Engineer: The target is RNA 2',3'-cyclic phosphodiesterase from Evansella: MASSHFFIGISVPENVNSYLVELQEQLSLENYYKKITFAEDFHITLLFLGDWGKEGDRESLWSALADRLAEEKPFKLALDRTGIFGSKNKPRVFWAGISGEQALSQIQELTSSKAEEYSFHREKRPYRPHITLAKSYNTDEDFSEGTGTTLNNMEWLVEEVILYEVRPGKKPMYKPVSKIQFSG

The starting nanobody is: QVQLVESGGGSVQAGGSLRLSCAASGNDVDFDLYGWFRQAPGKEREGVAALTWYDDATYYADSVKGRFTVSLDNAKNTVYLQMNSLKPEDTALYYCAATDEEVTSGPLRPSKYYYWGQGTQVTVSA

How does it sit?

Analyst: All structures and binding effects here are computed, not measured. Numbering is sequential along each chain, not an antibody scheme. The binder's acidic CDR1 meets target Lys35, Lys135 and Ser136, while CDR2 meets target Phe85, Arg92 and Arg125. CDR3 covers target Phe48 and reaches His130 and Asp51.

Engineer: What do S111P and Y113R in CDR3 do?

Analyst: They are predicted to be very harmful, leaving no reliable pose. Binder Ser111 and Tyr113 originally make backbone hydrogen bonds to target Asp51 and His5. Proline lacks an amide hydrogen and may disrupt that arrangement, though neither mutation is isolated.

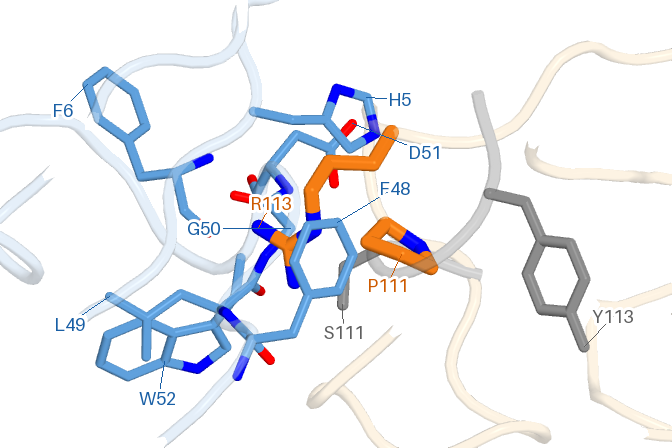
S111P and Y113R laid onto the earlier pose near target His5, Asp51 and Trp52, with old side chains gray, new ones orange and target residues blue. Only one of the repeated predictions is pictured each time, with dashes for its possible hydrogen bonds; the description keeps to bonds found in a majority of the models.

Engineer: And Y54F in CDR2, with G106P and S111G in CDR3?

Analyst: Predicted affinity is lower. Binder Phe54 keeps the tyrosine's contacts, Pro106 rests against target His121 through Glu123, and Gly111 gives up packing on target Trp52. Elsewhere, binder Asp100 loses its salt bridge to target Lys135, and Glu101 its hydrogen bond to target Tyr174, suggesting a shifted loop.

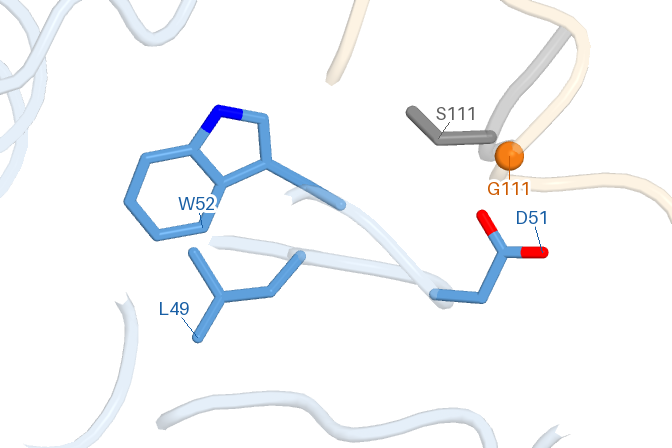
S111G beside target Leu49, Asp51 and Trp52.

Engineer: What about Y54F and S111G with S105D?

Analyst: This step is predicted to be harmless, with no clear gain. In CDR3, Asp105 trades serine's contact with target Arg122 for Phe120 and a hydrogen bond to the Glu123 backbone. That may offset reduced packing at binder positions 54 and 111.

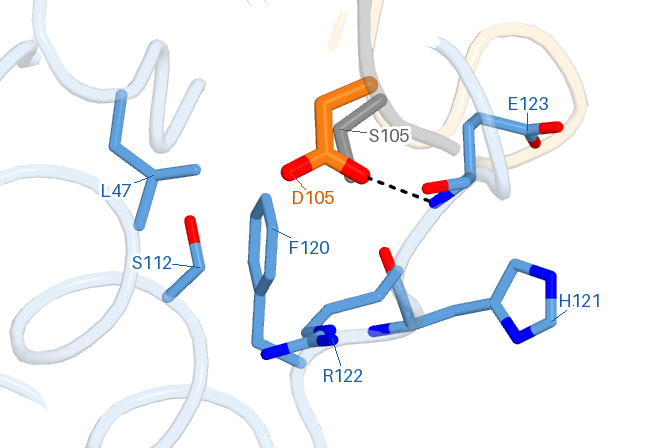
S105D near target Phe120, Arg122 and Glu123.

Engineer: How do D28Y, D56A and E102N fare, one in each CDR?

Analyst: They are predicted to impair binding severely, and the pose becomes uncertain. The original acids touch target Lys35, pair with Arg92, and hydrogen-bond to His130 and Thr132, respectively. Removing all three plausibly spoils the match to this basic surface.

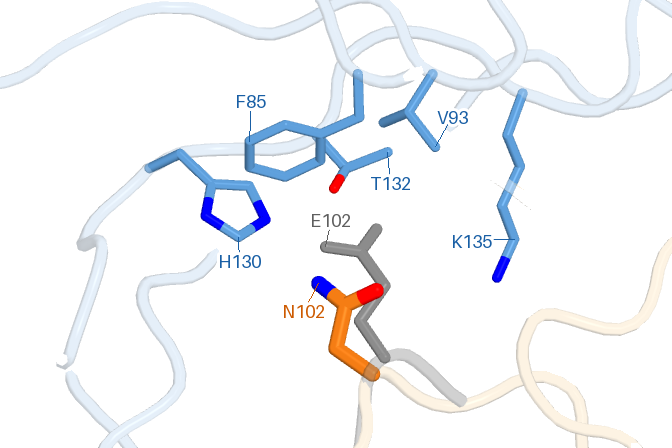
E102N near target His130 and Thr132.

Engineer: V103L and S111H, both in CDR3?

Analyst: The predicted effect is negative. Binder Leu103 loses valine's contact with target Phe48, perhaps because its longer shape fits poorly. Binder His111 keeps the backbone bond to target Asp51 and reaches Phe120, which binder Lys112 stops touching.

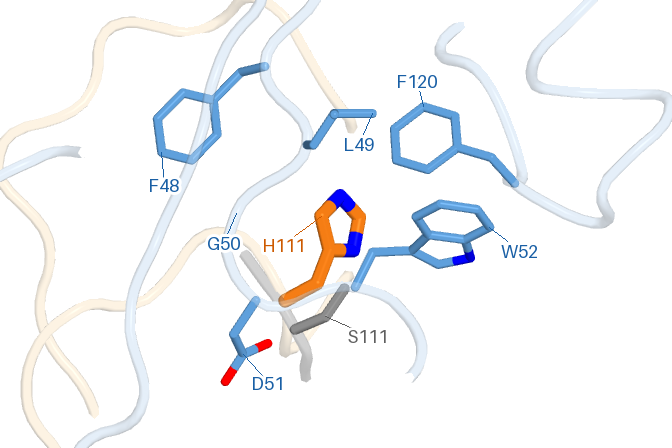
S111H beside target Asp51, Trp52 and Phe120.

Engineer: What happens with D30F in CDR1 and E102R?

Analyst: Predicted affinity is lower. Binder Phe30 replaces hydrogen bonds to target Lys35 and Ser136 with packing against Lys135 and Ser136. Binder Arg102 likewise lies against target Phe85 and His130 without glutamate's hydrogen bonds. Bulk seems a poor substitute for these polar contacts.

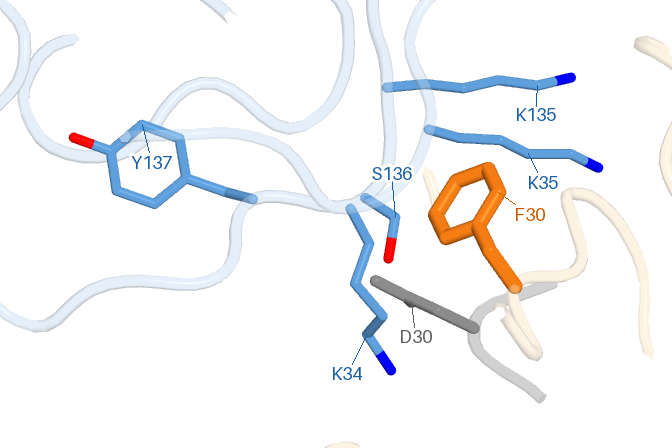
D30F near target Lys35, Lys135 and Ser136.

Engineer: And E102G with S111W?

Analyst: The pair is predicted to be harmful. Binder Gly102 has no side chain to reach target His130 and Thr132. Binder Trp111, like the histidine, touches target Phe120 while binder Lys112 loses it, so large rings here may crowd their neighbor.

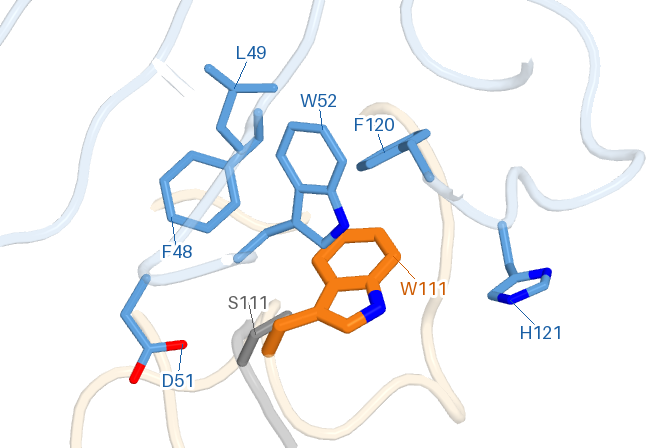
S111W beside target Asp51, Trp52 and Phe120.

Engineer: What of Y54R, G106R and Y113F?

Analyst: The predicted effect is strongly negative, with no dependable pose. Binder Tyr54 originally lies against target Phe85, Gly106 grazes target His121 and Glu123, and Tyr113's backbone bonds to target His5. The added arginines might be repelled by nearby target arginines.

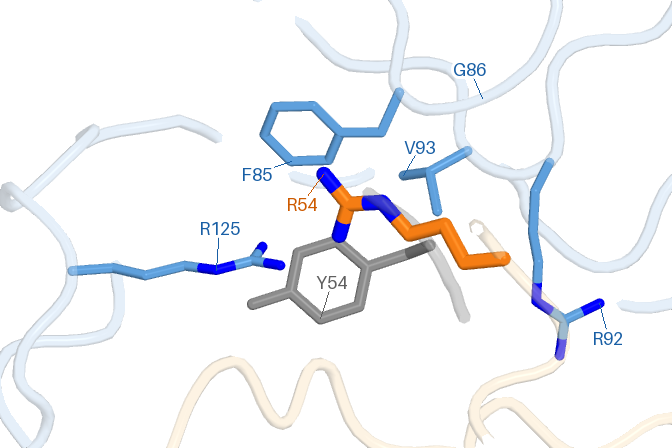
Y54R near target Phe85, Arg92 and Arg125.

Engineer: D100R, in CDR3?

Analyst: It is predicted to improve binding, and replaces the start as the best design so far. Binder Arg100 keeps the backbone bond to target Lys135 but loses aspartate's salt bridges to Lys35 and Lys135, and sits near Lys35's like charge. Binder Asp28 now pairs with that lysine, which may compensate, but the contacts don't fully explain the gain.

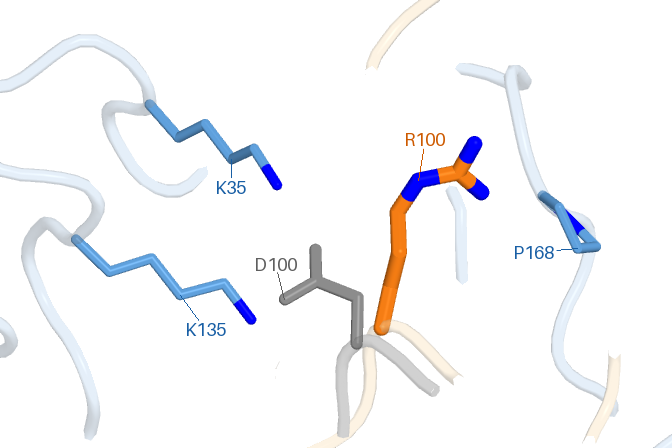
D100R near target Lys35, Lys135 and Pro168.

Engineer: On that design, what do D56Y, E102L and G106F do?

Analyst: Predicted affinity is far lower, and no trustworthy pose emerges. Binder Tyr56 cannot form a salt bridge with target Arg92, nor can leucine's side chain hydrogen-bond to target His130 and Thr132. Phenylalanine also adds bulk near target Glu123. Any of these could contribute.

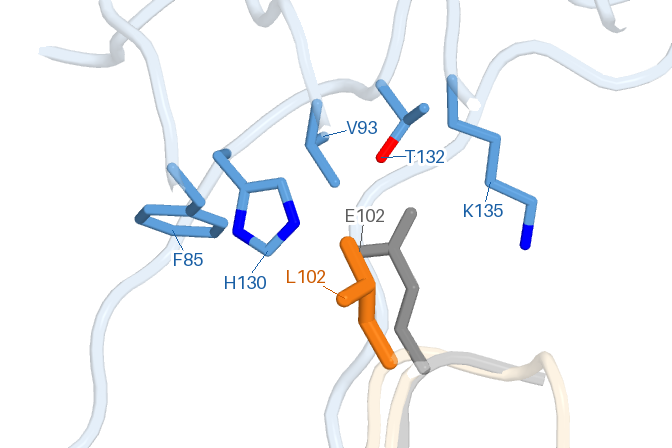
E102L near target Phe85, His130 and Thr132.

Engineer: How about D28N, Y54H and R109Y?

Analyst: They are predicted to impair binding. In CDR3, Tyr109 adds a hydrogen bond to the existing contact with target His121. However, binder Asn28 reduces the salt bridge with target Lys35 to a hydrogen bond, and His54 keeps target Phe85 but loses Val93. Those losses may outweigh the gain.

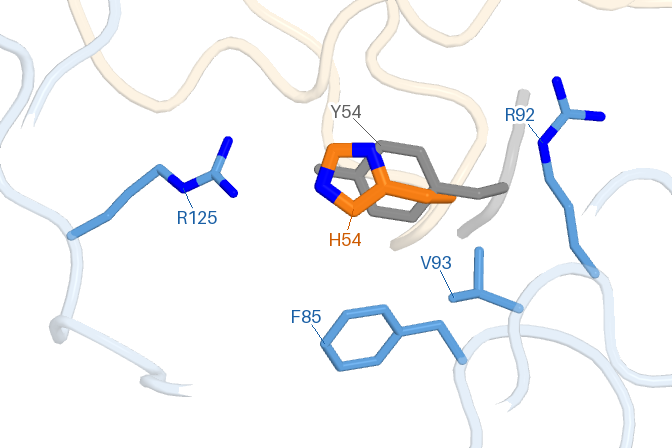
Y54H beside target Phe85 and Val93.

Engineer: And D28N and Y54H with Y113F?

Analyst: This step is predicted to be very harmful. Binder Asn28 now has no stable contact, and His54 again loses target Val93, although Phe113 gains a backbone bond to target His5. These changes don't explain the size of the drop.

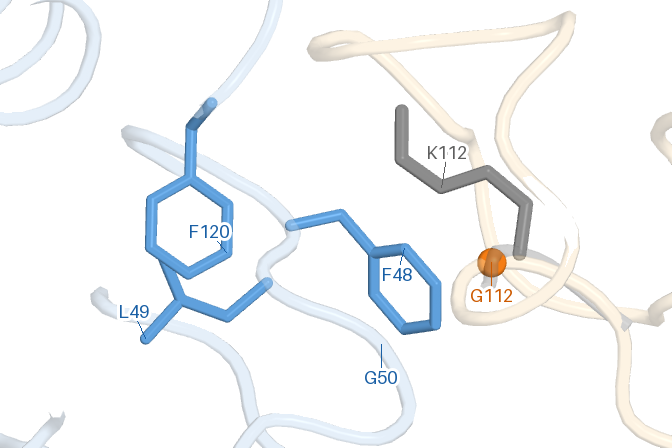
K112G near target Phe48, Gly50 and Phe120.

Engineer: That leaves out the step that comes between the two containing D28N. What do D56E and K112G do?

Analyst: Predicted affinity is much lower. Binder Glu56 keeps its charge yet loses the salt bridge to target Arg92, suggesting that length matters. In CDR3, Gly112 lacks the long carbon chain that lysine lays against target Phe48 and Phe120. Neither this step nor the following one, D28N, Y54H and Y113F, is carried forward.

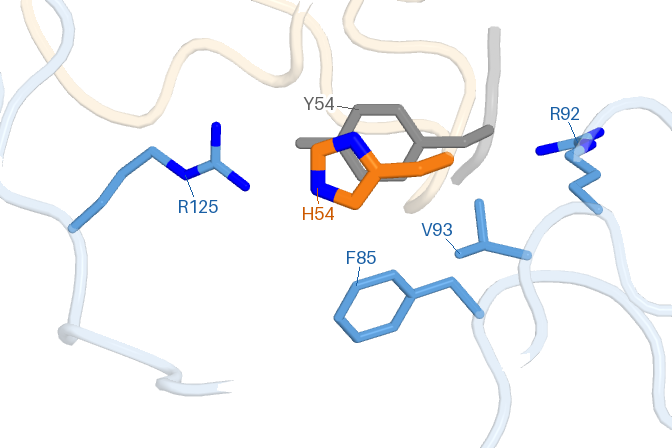
Y54H, in the variant with D28N and Y113F, near target Phe85, Arg92 and Val93.

Engineer: What about Y54F and S105D?

Analyst: They are predicted to be helpful, and join D100R in the best design so far. Binder Phe54 keeps target Phe85 but loses Val93. Binder Asp105 moves from target Arg122 to Leu47 and Phe120 and hydrogen-bonds to the Glu123 backbone, possibly anchoring CDR3. The earlier neutral step with this pair included S111G and lacked D100R, so either difference could matter.

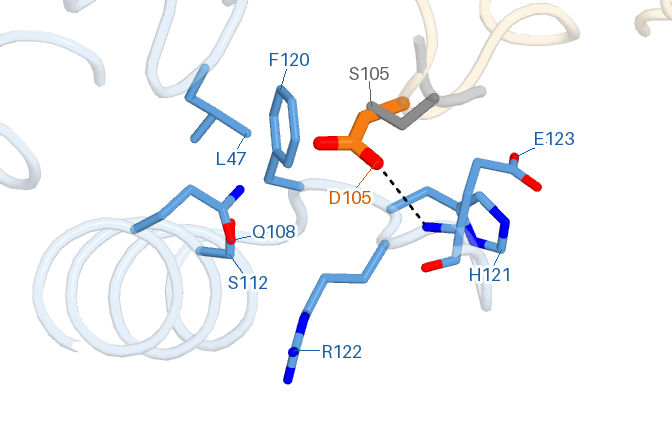
S105D near target Leu47, Phe120 and Glu123.

Engineer: And D30S, R109E and K112M?

Analyst: Predicted affinity is higher, so all three are kept. Binder Ser30 gives up a salt bridge to target Lys34 but hydrogen-bonds to Ser136. Binder Glu109 still touches target His121. Binder Met112 covers target Phe48, Leu49 and Phe120 as lysine does, without bringing charge to that greasy patch. Binder Trp53 and Asp56 also regain bonds to target Arg92. No single mutation can take the credit.

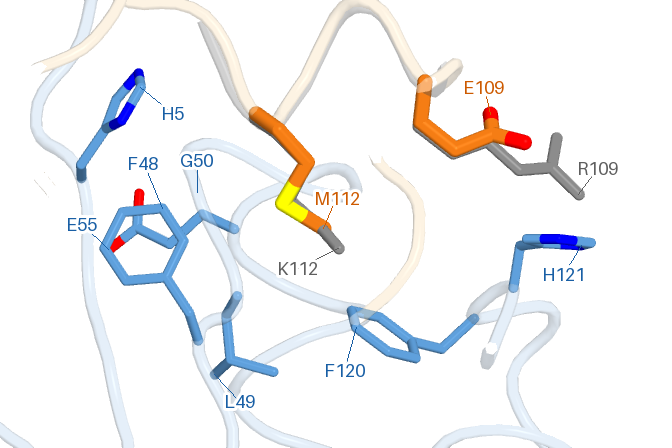
K112M and R109E near target Phe48, Leu49, Phe120 and His121.

Engineer: Which design is best overall?

Analyst: The one carrying D30S, Y54F, D100R, S105D, R109E and K112M, with predicted affinity far higher than the start's: QVQLVESGGGSVQAGGSLRLSCAASGNDVSFDLYGWFRQAPGKEREGVAALTWFDDATYYADSVKGRFTVSLDNAKNTVYLQMNSLKPEDTALYYCAATREEVTDGPLEPSMYYYWGQGTQVTVSA

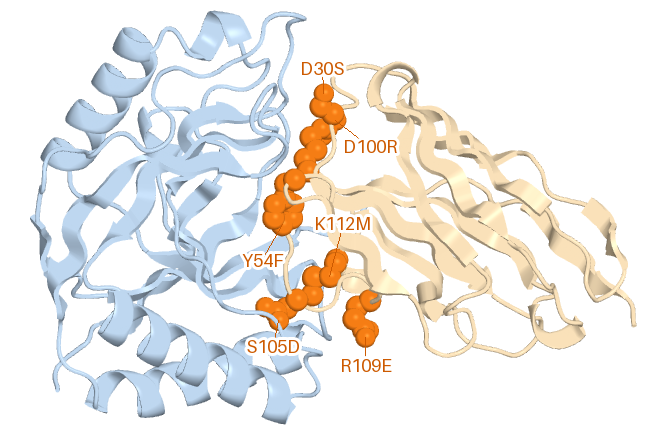
The whole final complex, with the target pale blue, the binder pale orange and the mutated side chains as orange spheres.

Engineer: So what does this target want from a binder?

Analyst: The predictions favor precisely placed binder acids: Asp28 at target Lys35, Asp56 at target Arg92, Glu102 at target His130 and Thr132, and Asp105 at the target's Glu123 backbone. Charge alone is no guide, since arginine is favored over aspartate at binder position 100.

They also favor nonpolar packing, with binder Phe54 on target Phe85 and binder Val103 and Met112 on target Phe48, plus small hydrogen-bonding serines at binder positions 30 and 111. They argue against replacing binder Asp56 or Glu102, putting proline or large rings at 111, or stripping the side chain from 112. Apart from D100R, each preference is inferred from combined mutations.